# Mutations in a minibinder against fatty acid-binding protein

Target, fatty acid-binding protein: MSLKVDGFTSSIIFDVIRDGLNDPSQAKQKAESIKKANAIIVFNLKNKAGKTESWYLDLKNDGDVGKGNKSPKGDADIQLTLSDDHFQQLVEGKANAQRLFMTGKLKVKGNVMKAAAIEGILKNAQNNL

Starting binder: SSEIEEAVELAIELARLLYGEQMARELEEYLDSEAENLSEEFLAYIMLGILFYSNNPEAKRFRKKIAGMSPEERRKAVREFKKKLRAQ

The structures here come from a model, and the effects on binding are predicted from them, not measured.

## Step 1: A15D/E26I

The starting binder is the first template, meaning the best design so far. It has no reliable placement on the target, so the contacts of its A15 (helix 1) and E26 (helix 2) are unknown. What does A15D/E26I do?

Prediction: The pair is predicted to weaken binding and is dropped. The variant has no reliable placement either, so contacts cannot explain the result.

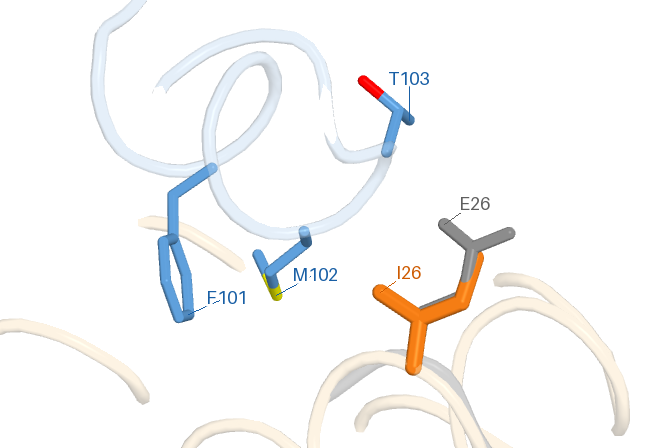
E26I in an overlay near target F101, M102 and T103, with the old side chain gray, the new one orange and target residues blue. In every panel, a dashed line is a polar contact in that particular model; the text counts only contacts that most of the models share.

## Step 2: M23I/L27Y

Binder M23 and L27 lie a turn apart on helix 2, with no known partners. How does the design fare with a branched isoleucine and a larger, aromatic tyrosine there?

Prediction: M23I/L27Y is expected to reduce affinity, and the template stays. The complex remains uncertain, and neither mutation can be singled out.

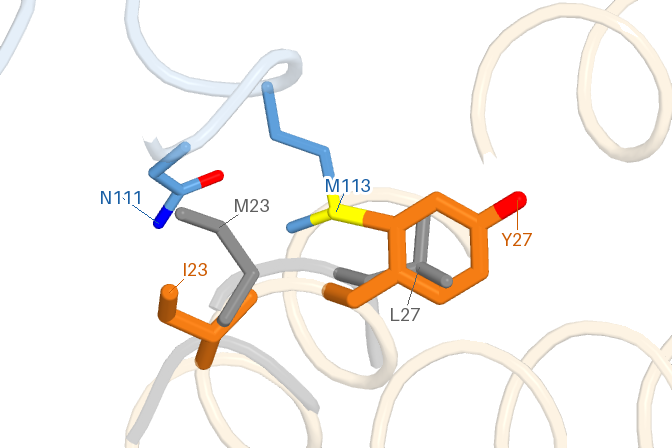
M23I and L27Y in an overlay, with target N111 and M113.

## Step 3: A15S

A15S adds a hydroxyl to a small helix 1 residue whose contacts are undefined. What follows?

Prediction: The mutation is predicted to be harmful, so alanine remains. No dependable interface emerges. Serine and aspartate both favor helices less than alanine does, which could contribute here and in step 1.

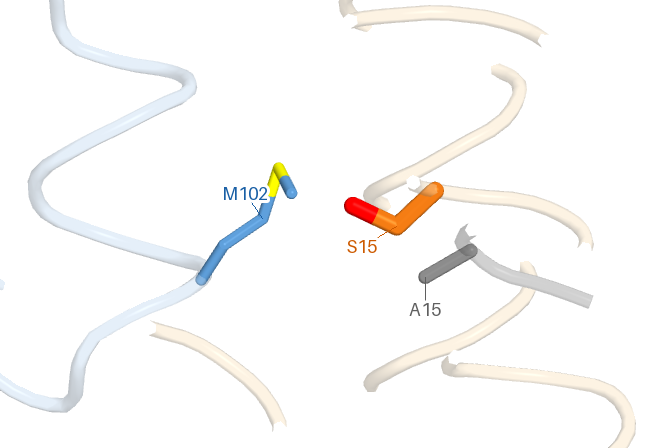
A15S, shown with target M102.

## Step 4: Y30F/Y45M

Neither binder Y30 (helix 2) nor Y45 (helix 3) has assignable contacts. What if the first loses its hydroxyl and the second becomes a flexible methionine?

Prediction: Weaker binding is predicted, and both tyrosines stay. Without a settled position on the target, the cause cannot be traced.

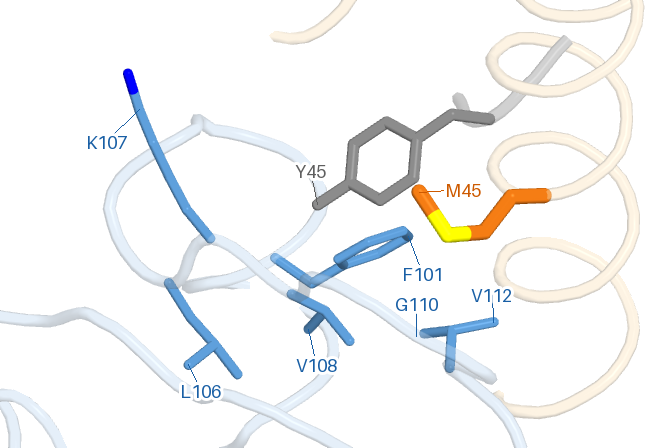
Y45M, with target F101, L106, K107, V108, G110 and V112.

## Step 5: Y19F/F52L

This pair removes a hydroxyl from binder helix 1 and an aromatic ring from helix 3. What the old residues touch is unknown. How does the variant compare?

Prediction: Y19F/F52L is expected to reduce affinity and is set aside. The model still cannot place the binder with confidence, and the two effects cannot be separated.

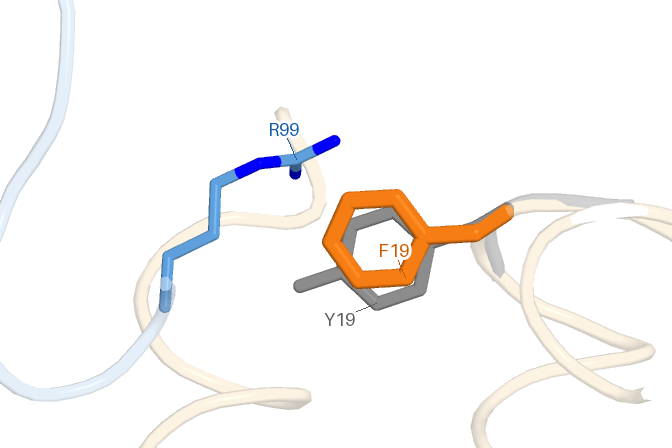
Y19F in an overlay, with target R99.

## Step 6: E34R/Y45I

E34R reverses a charge on binder helix 2, while Y45I puts a branched aliphatic residue on helix 3. Neither original residue has established partners. What is their joint effect?

Prediction: Together they are predicted to weaken binding, leaving the template unchanged. There is no trustworthy interface from which to infer a reason.

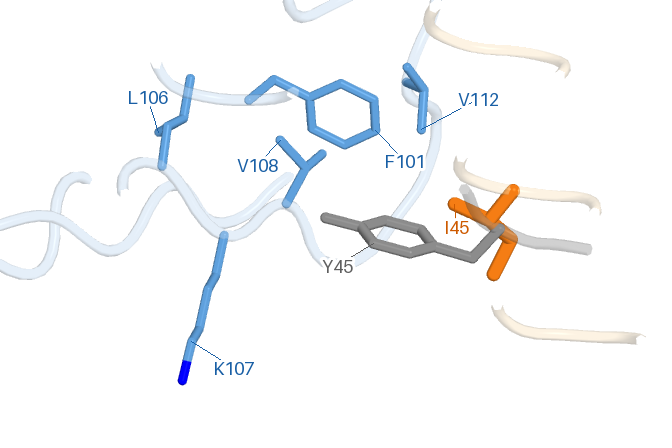
Y45I, with target F101, L106, K107, V108 and V112.

## Step 7: F52V

Binder F52, on helix 3, is a bulky aromatic residue with undetermined contacts. What happens when it becomes valine?

Prediction: F52V is predicted to strengthen binding greatly, and the variant becomes the template. The binder now takes a well-defined position, with V52 against V112, M113 and A116 on a target helix. This nonpolar patch probably has room for a compact side chain but not a phenyl ring. The leucine of step 5 may also have been too large, although Y19F confounds that comparison.

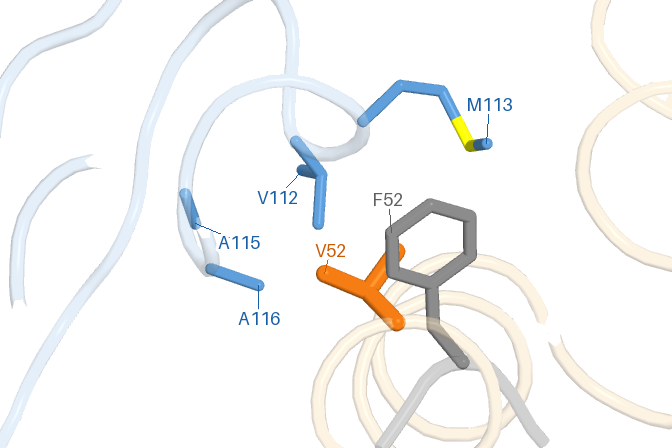
F52V, with target V112, M113, A115 and A116.

## Step 8: E26W

In the new template, E26 on helix 2 forms a salt bridge with target R99 and rests against target T103. What does tryptophan do in its place?

Prediction: E26W is expected to reduce affinity sharply, so glutamate is kept. The binder no longer has a reliable placement. Tryptophan is bulky and cannot balance the arginine's charge, which suggests that the salt bridge helps hold helix 2 in position.

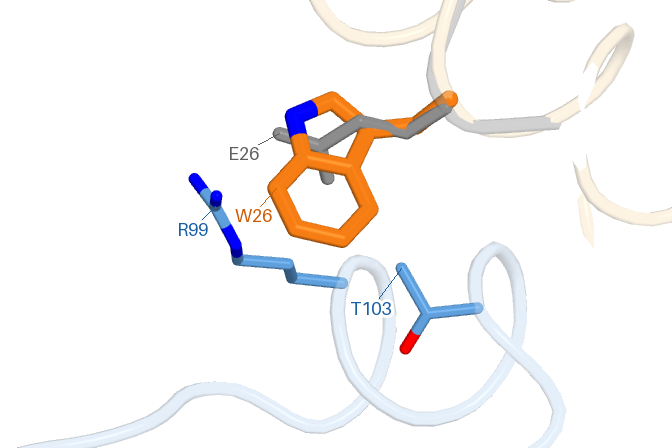
E26W in an overlay, with target R99 and T103.

## Step 9: Y30K

Binder Y30, a turn further along helix 2, lies against target T103 and G104, where a helix runs into a loop. How does lysine fare here?

Prediction: Y30K is predicted to be very harmful and is discarded. The arrangement of the complex becomes uncertain. A flat ring can cover the backbone exposed around a glycine, and a flexible, charged chain is probably a poor substitute.

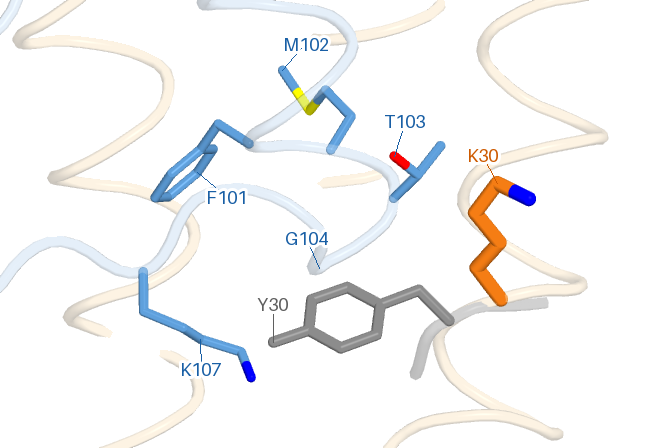
Y30K in an overlay, with target F101, M102, T103, G104 and K107.

## Step 10: I46L

Binder I46, on helix 3, contacts the ring of target F101. Leucine has the same atoms but branches further from the backbone. What does the swap do?

Prediction: I46L is predicted to weaken binding, so isoleucine stays. L46 still meets F101, but binder V52 loses target V112, while binder Y45 gains a hydrogen bond to the backbone of target G110. The altered shape may shift helix 3, costing more in packing than the new bond returns.

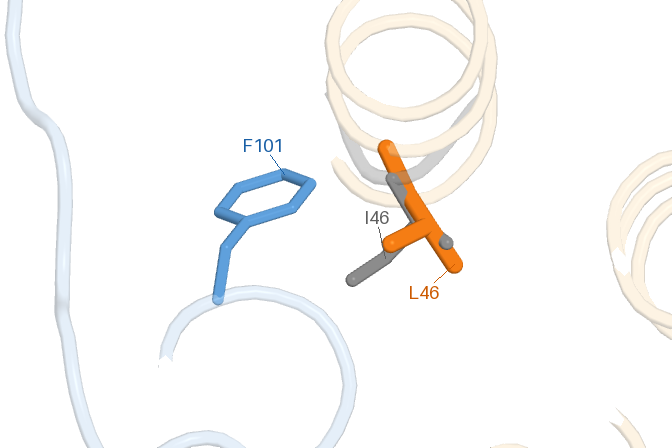
I46L, with target F101.

## Step 11: Y30E

Y30E puts a negative charge where the binder's tyrosine covers target T103 and G104. What is the expected effect?

Prediction: A large reduction in affinity is expected, and Y30 is retained. As with lysine, the model can no longer place the binder reliably. Since both charges fare badly, losing the ring's packing is a likelier cause than the sign of the charge.

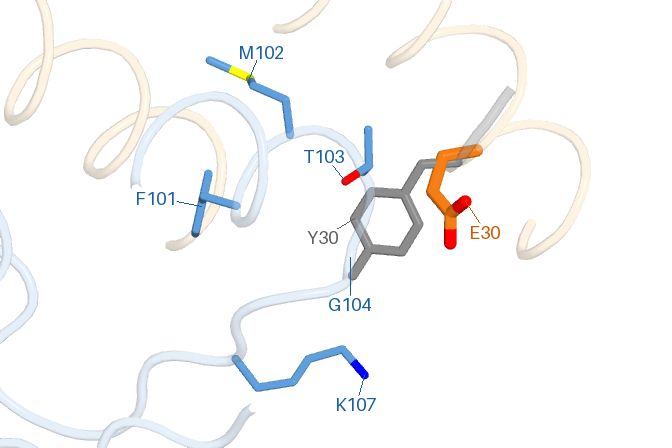
Y30E in an overlay, with target F101, M102, T103, G104 and K107.

## Step 12: R63E

Binder R63, on helix 4, leans on target M113. What comes of reversing its charge?

Prediction: R63E is predicted to be harmless but no help, and the template stands. E63 only grazes M113. Binder Y53 gains a backbone hydrogen bond to target Q98, while binder L48 and V52 lose target M113 and V112, respectively. These shifts may cancel, and a positive charge seems unnecessary beside the uncharged methionine.

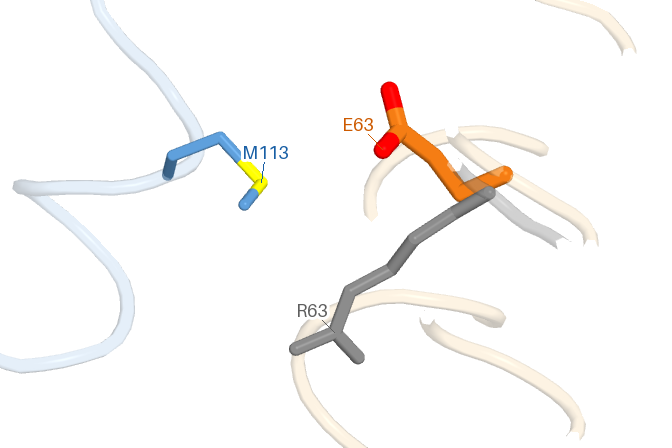
R63E in an overlay, with target M113.

## Step 13: Y53L/K64E

Binder Y53, on helix 3, touches target A97, Q98, F101, A115 and A116, whereas binder K64, on helix 4, just brushes target M113. What happens with leucine at 53 and glutamate at 64?

Prediction: The pair is expected to enhance affinity greatly, and both mutations join F52V in the template. L53 sits against target Q98, F101 and A115 and makes a backbone hydrogen bond to Q98. E64, like the lysine, hardly reaches M113. Elsewhere, binder Y30 gains target M102 and binder V52 gains target A115.

The smaller leucine may fit better between the two target helices, letting its neighbors close in. Neither mutation is tested alone, however, so the credit belongs to the pair.

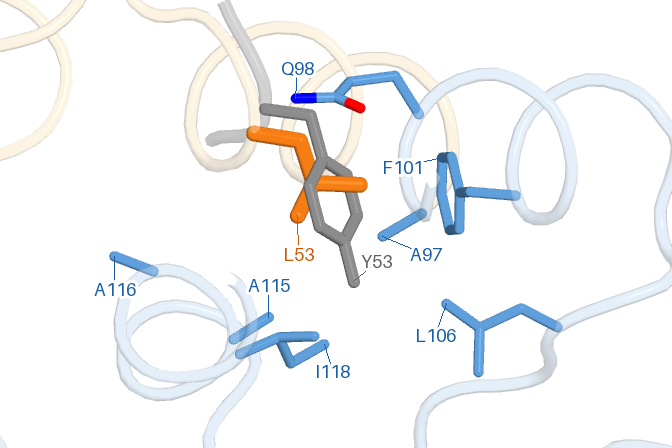
Y53L, with target A97, Q98, F101, L106, A115, A116 and I118.

## Step 14: L53V

Binder L53 spans target Q98, F101 and A115. Valine is also nonpolar, but one carbon shorter. How does it compare?

Prediction: Much weaker binding is predicted, so leucine stays. V53 keeps the packing and backbone hydrogen bond with Q98 but loses F101 and A115. The contacts that binder Y30 and V52 gained in step 13 also disappear. This site appears to need leucine's reach, even though valine suits the position next door.

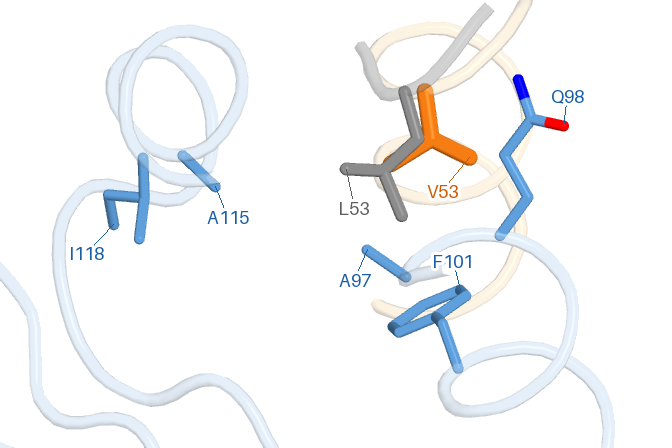
L53V, with target A97, Q98, F101, A115 and I118.

## Step 15: R63K

Binder R63 still lies against target M113. What does lysine, another long, positive residue, do there?

Prediction: R63K is expected to leave affinity about the same and is not adopted. K63 keeps the M113 contact, probably because its hydrocarbon stem offers much the same surface as arginine's.

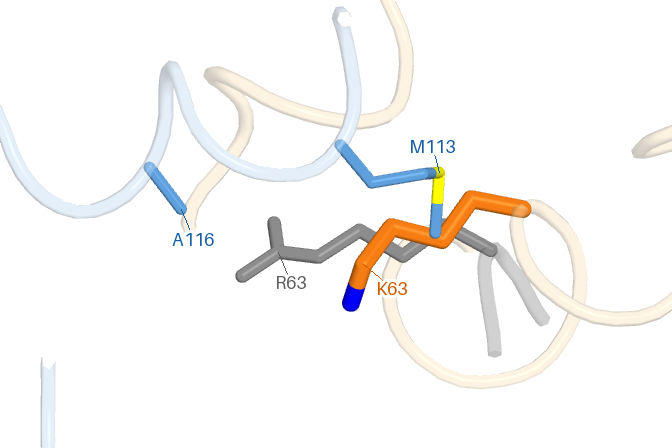
R63K, with target M113 and A116.

## Step 16: Q22T

Binder Q22, on helix 2, has no consistent partner on the target. What is the effect of a shorter, branched threonine?

Prediction: Q22T is predicted to be neutral, and glutamine remains. T22 finds no steady partner either, which likely explains the indifference. Neighboring binder M23 picks up target Q98, without evident benefit.

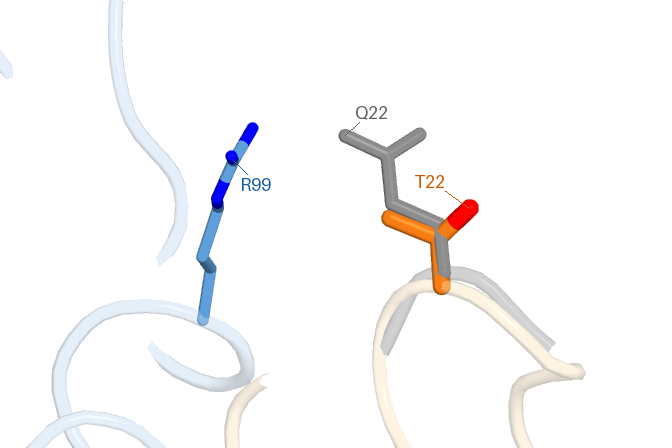
Q22T, with target R99.

## Step 17: Q22E

Q22E gives the same binder position, which lacks a lasting target contact, a negative charge with little change in size. What results?

Prediction: Binding is predicted to be essentially unchanged, so the template is kept. E22 only skims target R99. Opposite charges at the edge of an interface may add little unless they form a steady pair, as binder E26 does with that arginine.

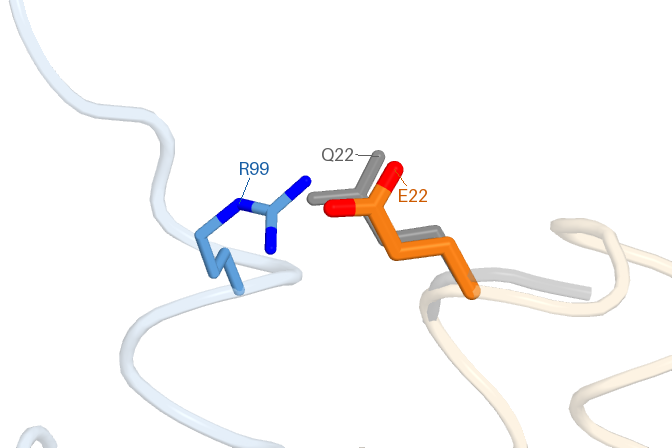
Q22E, with target R99.

## Step 18: R63A

R63A cuts the helix 4 side chain that rests on target M113 down to a methyl group. How does the design fare?

Prediction: The mutation is predicted to be helpful and enters the template. A63 still contacts M113, and binder E64 now settles against that methionine too. Binder M23 gains target Q98, although binder L48 loses target V112 and M113.

Long side chains of either charge made little difference at 63, so small size is the likelier advantage. Alanine may let helix 4 approach M113 more closely, and it also favors a helical backbone.

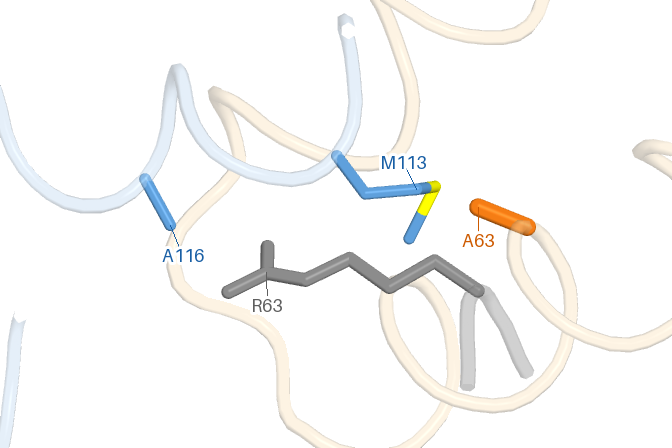
R63A, with target M113 and A116.

## The design with F52V/Y53L/R63A/K64E

The best design of the series carries these four mutations. Its interface is modelled with confidence, and it is predicted to bind far more strongly than the starting binder.

Final binder: SSEIEEAVELAIELARLLYGEQMARELEEYLDSEAENLSEEFLAYIMLGILVLSNNPEAKRFAEKIAGMSPEERRKAVREFKKKLRAQ

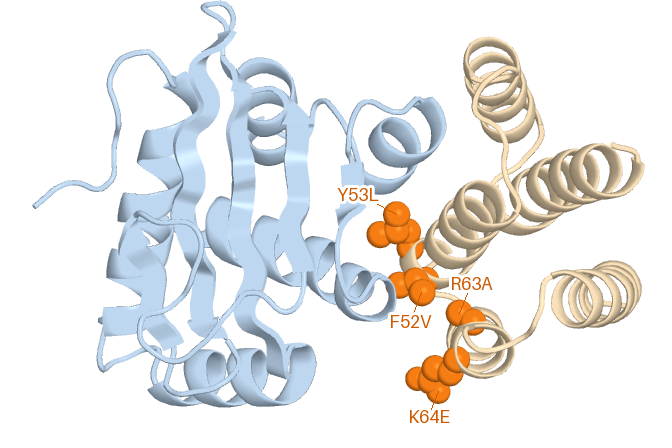
The whole final complex, with the target pale blue, the binder pale orange and the side chains that differ from the start as orange spheres.

## What this target wants from a binder

The predictions favor closely fitted nonpolar side chains along binder helix 3. Position 52 suits a compact valine against target M113, A115 and A116. Position 53 suits leucine, which reaches target F101 and A115, and position 46 prefers isoleucine to leucine against F101. On helix 4, alanine is favored at 63, beside target M113.

On helix 2, they favor glutamate at 26 to pair with target R99, and tyrosine at 30 to cover target M102, T103 and G104. Position 22 tolerates both polar replacements tried.

Other contacts appear in the final model but are not tested by single mutations. Binder Y19, M23, L27 and I50 surround target M102. Binder Y45 lies against target F101, V108 and V112 and hydrogen-bonds to the V108 backbone, while binder N55 hydrogen-bonds to target E119.

The predictions argue against phenylalanine at 52, shortening 53 to valine, either charge at 30, and trading the salt bridge at 26 for nonpolar bulk.